# Side-chain changes in a nanobody modelled against molybdopterin synthase

The target was the molybdopterin synthase catalytic subunit from an unclassified Hydrogenobaculum.

Target sequence: MIPKVSIGVEFIAREEDILRAVPKEVGASLTFLGIARASKEDGDIVELFYEAHEPMALKIFHDIRLKAIKDFSLIDAYIYHKIGSVKVGEVSFFVLVLGSHRDEVYKGSRFIVDEVKKEAPIWKKEVFKDGSSKWVMGA

Starting nanobody, numbered sequentially along the chain: QVQLVESGGGLVQSGDSLRLSCTASGRLSDFQRVGWYRQAPGKRRELVADIFGRRYTNYADSVKGRFTISRDNTKDTVYLQMNSLKPEDTAVYYCNAVNFPLRESYWGKGTQVTVSS

In silico complex, binder last:
């Protein structure tokens, strides 16, 4: 069985494997990808190093997923986040939402992404080209 | 350096309620985890309750349903509402706050709670 929530150094499943087995009543899916980035102000960042309170993060993912399914009548949802090193351009955060129609998947995806960023005990260290680093205060 | 100051302890009878407060000298919002521990004479310090972020709480089994932790970041204060107190709750109660990214952990000096029969 593919885990619905996960936090680890690698994503535990791929989107295509999840979509291969979706129920027939699924009429829409929506994927959000959080990508490690550098802005013009952050031009020397080469990677982000993620840490988390993993047991609490998993509990929070589980609670957010169940609330989203209930409140938006979703068929299913998947929430994965990486820990450890994530290079600029690589995906660190994955949310897949499955529903009957597009309106609920848009609303469900927005809710899940916003709640994870607001509530989950996940933080990051910016690692610069010169080898220096700094922790980012807050999420 | 952040200082944590507990208040609200005292002597009460079994069945009474108390509310503990812990005020930080800095911004409480800088701490991802805040909580309450207690230590009775001759026993190890034990977790009573903690709160991650705004609302994700954990409680020791011995206090679940009777105690409630909350935080008010606008007052830089964390609270422990203690209802239906028992003699077994007698201890010094300590406030703790943790900033995980900076590897910083701070403790208060404690406040005594004594529950008589």
């Amino acid at each position: 069985m593919i885990p619905k929530v996960s936090i680890g150094v690698e994503f535990i499943a791929r989107e295509e494997d999840i979509l291969r087995a979706v129920p027939k009543e699924v009429g829409a899916s929506l994927t959000f990808l959080g990508i490690a980035r550098a802005s013009k102000e952050d031009g020397d960042i080469v990677e982000l190093f993620y840490e988390a309170h993993e047991p609490m993060a998993l509990k929070i993912f589980h609670d957010i997923r169940l609330k989203a399914i209930k409140d938006f009548s979703l068929i299913d949802a998947y929430i994965y986040h990486k820990i450890g090193s994530v290079k600029v351009g690589e995906v660190s955060f994955f949310v897949l939402v499955l529903g009957s129609h597009r309106d609920e998947v848009y609303k469900g995806s927005r809710f899940i992404v916003d709640e994870v960023k607001k509530e989950a005990p996940i933080w990051k260290k910016e690692v610069f080209k010169d080898g220096s680093s700094k922790w980012v205060m807050g999420a | 350096q952040v200082q944590l100051v507990e208040s609200g302890g005292g002597l009460v009878q079994s069945g009474d309620s108390l509310r503990l407060s812990c005020t930080a000298s800095g911004r409480l919002s800088d701490f991802q985890r805040v909580g309450w521990y207690r230590q009775a004479p001759g026993k190890r310090r034990e977790l009573v309750a903690d709160i991650f972020g705004r609302r994700y709480t954990n409680y020791a089994d011995s206090v679940k349903g009777r105690f409630t932790i909350s935080r008010d970041n606008t007052k830089d204060t964390v609270y422990l509402q203690m209802n239906s107190l028992k003699p077994e709750d007698t201890a010094v109660y300590y406030c703790n706050a943790v900033n995980f990214p900076l590897r910083e952990s701070y403790w208060g000096k404690g406040t005594q709670v004594t529950v008589s029969s």

All structures and outcomes were computed, not measured, with each effect inferred by comparing predicted interfaces.

## Tryptophan in place of Phe52 and glutamine in place of Asn58

The first candidate changed two residues in the binder's CDR2. Phe52 had rested against target His53 and Met56, while Asn58 only grazed Met56. The pair was strongly favored by the calculation and became the parent sequence.

Trp52 kept both contacts and reached target Pro121, and Gln58 packed against Met56. Nearby, binder Arg54 gained contacts with target Glu115 and Glu119, while binder Arg55 lost Glu119 and Tyr56 lost Met56. The larger side chains probably covered this partly nonpolar patch better, although neither was tested alone.

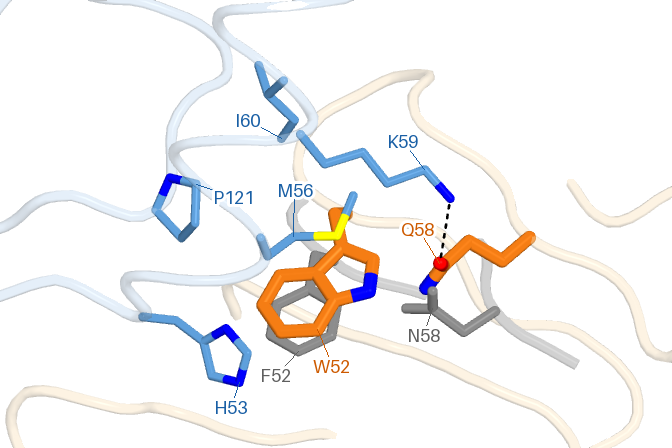
Tryptophan in place of Phe52 and glutamine in place of Asn58 near target His53, Met56 and Pro121, with old side chains gray, new ones orange and target residues blue. Only one of the repeated predictions is pictured each time, with dashes for its possible hydrogen bonds; only those that persist from model to model count as bonds in the text.

## Isoleucine in place of Asp30 and leucine in place of Pro101

Asp30, in the binder's CDR1, had no lasting target contact, whereas Pro101, in CDR3, lay against target Trp123 and Trp135. This candidate was predicted to be highly deleterious, and no reliable binding arrangement emerged. Proline both stiffens a loop and stacks well on aromatic rings, so its loss was the likelier cause.

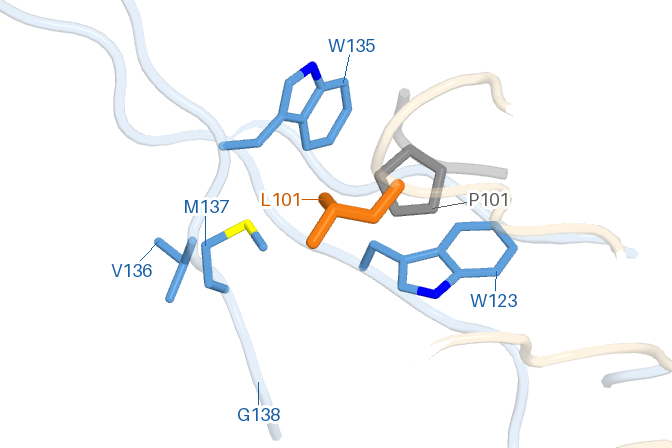
Leucine in place of Pro101, with target Trp123, Trp135 and Met137.

## Leucine in place of Asp30 and glutamine in place of Arg54

Binder Asp30 still lacked a steady partner. Arg54, in CDR2, formed salt bridges with target Glu115 and Glu119, packed against Lys118 and Glu119, and made a backbone hydrogen bond to Glu119, but its charge lay near that of Lys118. The candidate outperformed the parent sequence in silico, and both changes were kept.

Gln54 preserved the Lys118 packing and the backbone bond, and Leu30 brushed target Gly138. Binder Arg55 regained its Glu119 salt bridge but now approached Lys118 itself. A neutral residue at 54 may have suited this patch of mixed charge, though Leu30 could also have contributed.

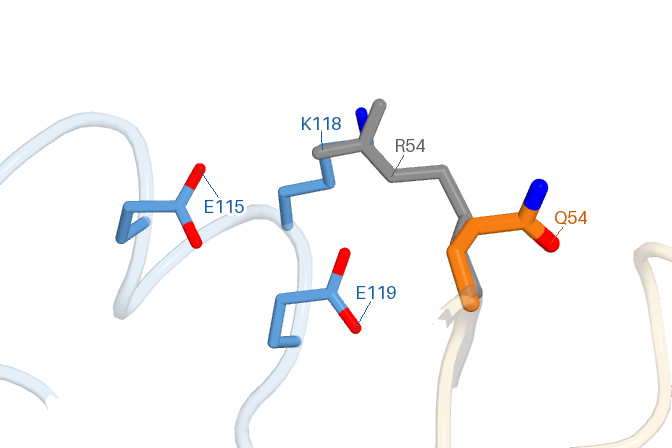
Glutamine in place of Arg54, with target Glu115, Lys118 and Glu119.

## Proline in place of Phe100

In the binder's CDR3, Phe100 touched target His53 and Trp123. By the model, the proline candidate was much less likely to bind. Pro100 retained only Trp123, and a new contact between binder Tyr56 and target Asp63 did not compensate. The small ring apparently could not span both target residues and may have distorted the loop.

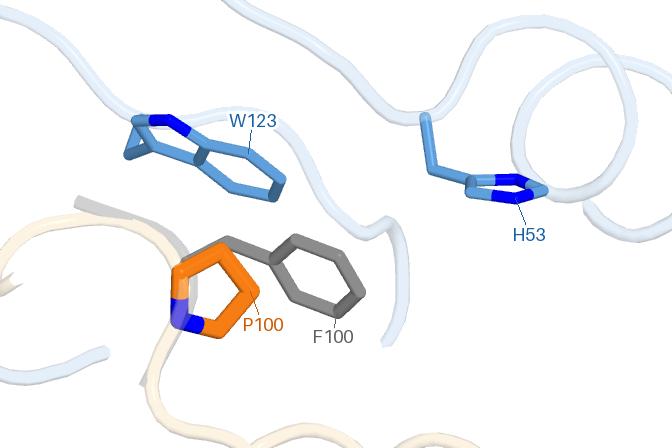
Proline in place of Phe100, with target His53 and Trp123.

## Leucine in place of Trp52 and isoleucine in place of Leu102

Binder Trp52 covered target His53, Met56 and Pro121, and Leu102, in CDR3, leaned on target Met137. Together the changes were predicted to impair binding severely, and the model could not place the nanobody with confidence. Losing the broad indole surface was a plausible cause, but isoleucine's branching close to the backbone may also have interfered.

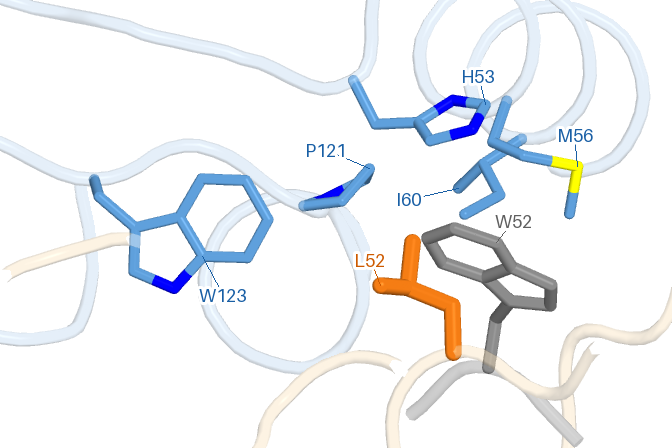
Leucine in place of Trp52, with target His53, Met56 and Pro121.

## Serine in place of Arg55

Arg55, in the binder's CDR2, paired with target Glu115 and Glu119 while sitting near the positive Lys118. Serine was predicted to be beneficial and entered the parent sequence.

Ser55 hydrogen-bonded to Glu119 through both side chain and backbone. Binder Tyr56 also recovered its packing on target Met56 and gained packing and a hydrogen bond with Asp63. Exposed salt bridges often contribute little, and a short, neutral residue probably relieved repulsion and let the loop settle closer.

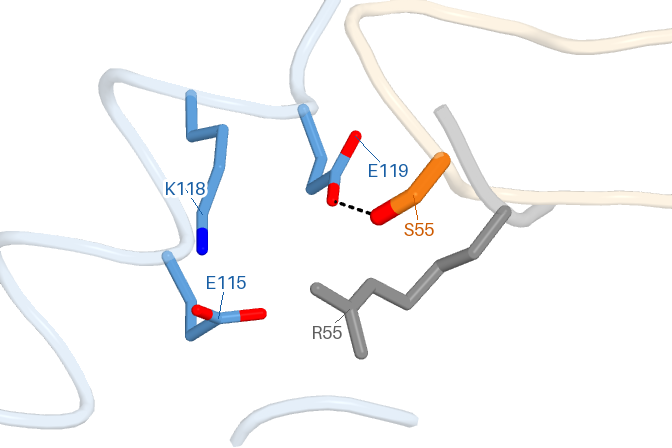
Serine in place of Arg55, with target Glu115, Lys118 and Glu119.

## Leucine in place of Gly53 and aspartate in place of Pro101

Gly53, in the binder's CDR2, lightly touched target Lys118 and Glu119, and Pro101 now contacted target Met137 as well as Trp123 and Trp135. The calculation strongly disfavored this candidate and yielded no dependable complex. Leucine may have crowded a tight turn, and aspartate would have brought charge onto a nonpolar surface. Either could have sufficed.

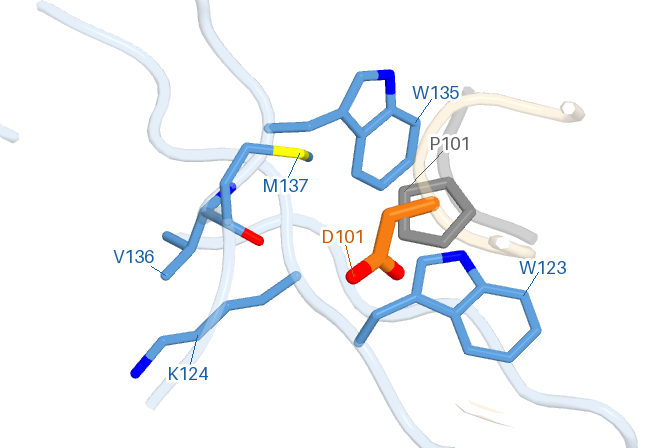
Aspartate in place of Pro101, laid onto the parent sequence's pose, with target Trp123, Trp135 and Met137.

## Valine in place of Leu30

In the parent sequence, binder Leu30 had come to rest against target Met137. Valine was predicted to be neutral, and leucine stayed. The shorter side chain made no steady contact, suggesting that this packing was dispensable.

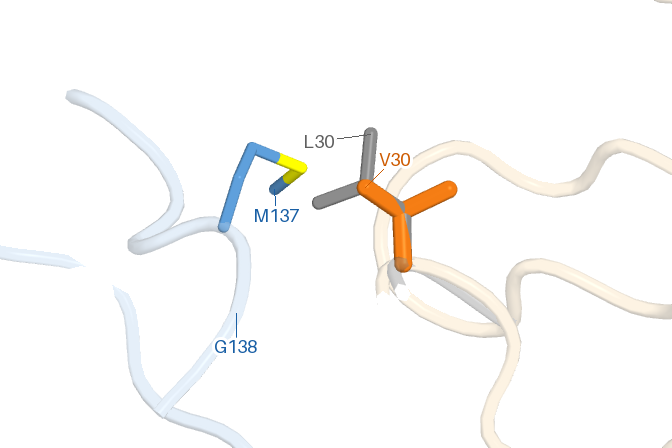
Valine in place of Leu30, with target Met137 and Gly138.

## Serine in place of Tyr56

Tyr56, in the binder's CDR2, packed against target Met56, Ile60, Asp63 and Glu119, with a hydrogen bond to Asp63 and a backbone bond to Glu119. The serine candidate underperformed by a wide margin in silico.

Ser56 kept Ile60 and the backbone bond and added a hydrogen bond to Glu119. However, Met56 and Asp63 were out of its reach, and binder Gln58 lost its hydrogen bond to target Lys59. A hydroxyl alone apparently could not replace the ring lying across this helix.

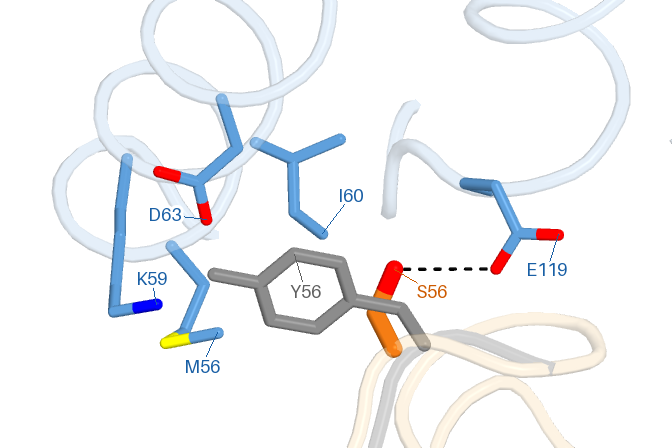
Serine in place of Tyr56, with target Met56, Ile60, Asp63 and Glu119.

## Arginine in place of Tyr56

This change replaced the same binder ring, which linked target Met56 and Ile60 with Asp63 and Glu119. Binding was predicted to be greatly impaired, and no credible placement was found. Although arginine could in principle pair with either acid, its flexible, charged chain probably fitted poorly over the nonpolar residues and near target Lys59.

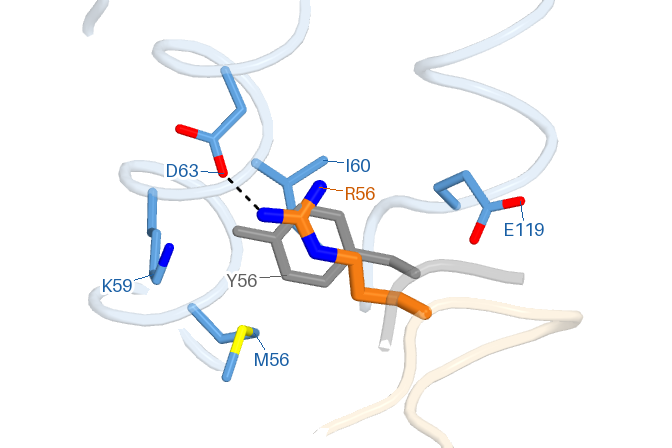
Arginine in place of Tyr56, with target Met56, Lys59, Ile60, Asp63 and Glu119.

## Phenylalanine in place of Leu30

Binder Leu30, whose only packing partner was target Met137, was exchanged for an aromatic residue. The candidate performed about as well as the parent sequence in silico and was not adopted. Phe30 merely skimmed Met137 and Gly138, and binder Pro101 lost its Met137 contact. As with valine, the result suggested a tolerant position at the interface's edge.

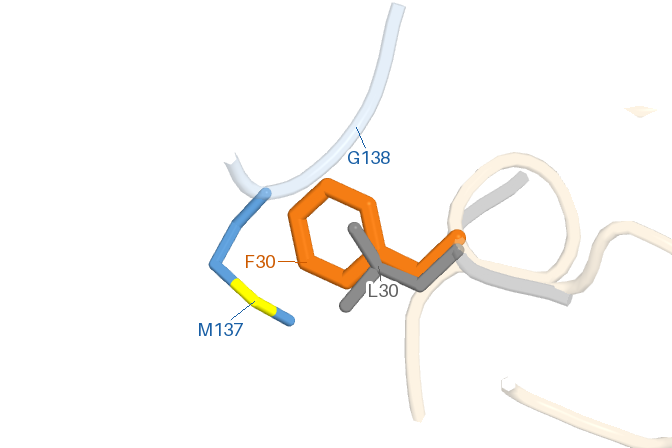
Phenylalanine in place of Leu30, with target Met137 and Gly138.

## Leucine in place of Phe100 and asparagine in place of Arg103

In the binder's CDR3, Phe100 spanned target His53 and Trp123, and Arg103 formed a salt bridge with target Glu51. The pair was disfavored by the calculation.

Leu100 held only Trp123, Asn103 had no stable partner, and the hydrogen bond to target Lys59 passed from binder Gln58 to Tyr56. Losing His53 echoed the proline result, but the missing salt bridge could equally have contributed.

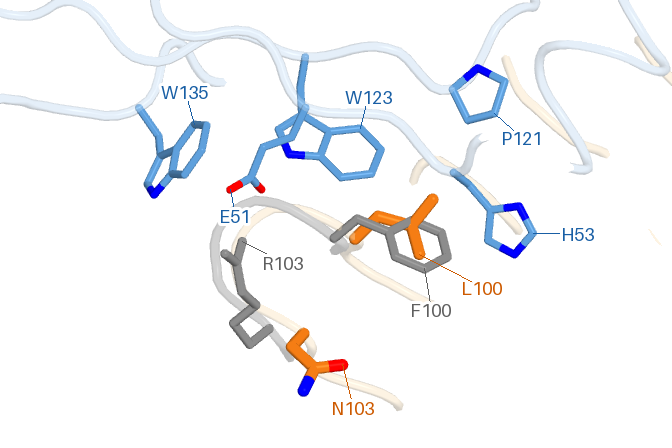
Leucine in place of Phe100 and asparagine in place of Arg103, with target Glu51, His53 and Trp123.

## Alanine in place of Arg33 and arginine in place of Ser55

Arg33, in the binder's CDR1, made no persistent target contact, while Ser55 hydrogen-bonded to target Glu119. The model rated this candidate far less likely to bind.

Ala33 also had no partner, and Arg55 exchanged the Glu119 bonds for a salt bridge with target Glu115. Binder Leu30, Gln54 and Tyr56 lost their packing on target Met137, Lys118 and Met56, respectively. This agreed with the earlier preference for serine, although an indirect role for Arg33 remained possible.

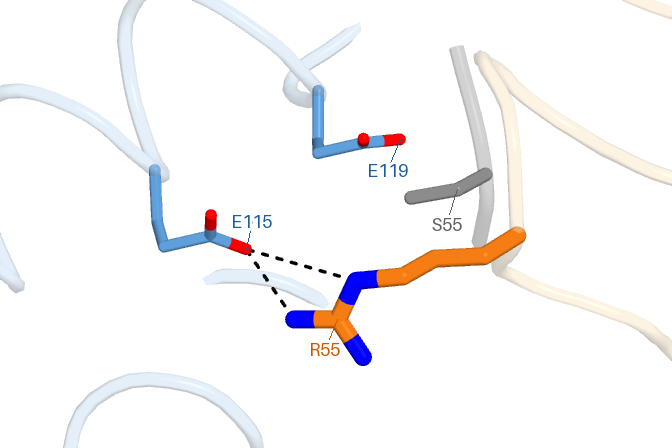
Arginine in place of Ser55, with target Glu115 and Glu119.

## Glutamine in place of Tyr56

Here an amide replaced the binder tyrosine that covered target Met56 and Ile60 and bonded to Asp63 and Glu119. The change was predicted to be strongly deleterious, leaving the binding geometry uncertain. Glutamine could offer hydrogen bonds but presumably lacked the flat packing surface and reach of tyrosine.

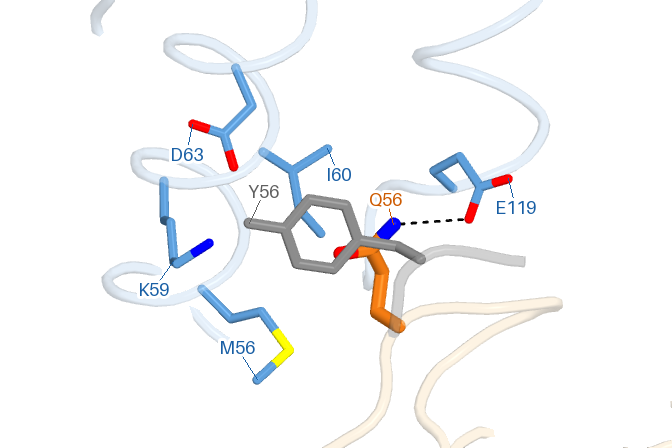
Glutamine in place of Tyr56, with target Met56, Ile60, Asp63 and Glu119.

## Tryptophan in place of Tyr56 and tyrosine in place of Arg103

Binder Tyr56 lay across the target helix and bonded to Asp63, while Arg103 paired with target Glu51. This candidate underperformed markedly in silico, with no trustworthy complex. Tryptophan was bulkier and lacked the hydroxyl, and tyrosine at 103 could not form a salt bridge, but their effects could not be separated.

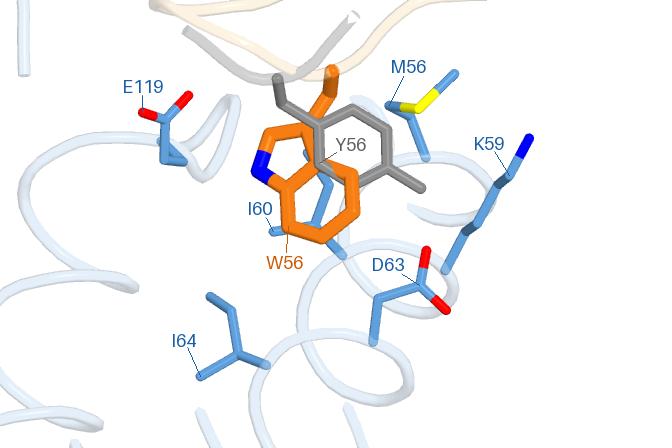
Tryptophan in place of Tyr56, with target Met56, Ile60, Asp63 and Glu119.

## The resulting design and the target's preferences

The best design carried Leu30, Trp52, Gln54, Ser55 and Gln58 as its changes. It had a confidently modelled interface and was predicted to bind far better than the starting nanobody.

Final sequence: QVQLVESGGGLVQSGDSLRLSCTASGRLSLFQRVGWYRQAPGKRRELVADIWGQSYTQYADSVKGRFTISRDNTKDTVYLQMNSLKPEDTAVYYCNAVNFPLRESYWGKGTQVTVSS

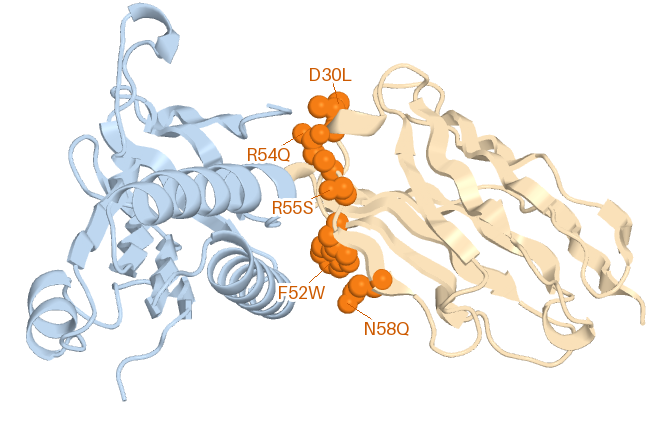
The whole final complex, with the target pale blue, the binder pale orange and side chains differing from the start as orange spheres.

The predictions favored aromatic packing flanked by neutral polar residues in CDR2. Binder position 56 was best served by tyrosine, covering target Met56 and Ile60 and bonding to Asp63. Tryptophan at 52 and glutamine at 58, favored as a pair, extended the coverage to target His53, Pro121 and Lys59. Beside target Lys118 and Glu119, the model preferred serine at 55 and, with less direct evidence, glutamine at 54 over arginines, despite the salt bridges lost.

In CDR3, the predictions favored keeping Phe100 across target His53 and Trp123. Pro101 on target Trp123 and Trp135, Leu102 on Met137 and Arg103 opposite Glu51 also appeared worth preserving, as did Gly53 in CDR2, although these were changed only in pairs. Position 30 tolerated nonpolar residues of several sizes. The calculations argued chiefly against replacing Tyr56, shrinking the aromatics at 52 and 100, giving up Pro101, and returning a long, positive side chain to position 55.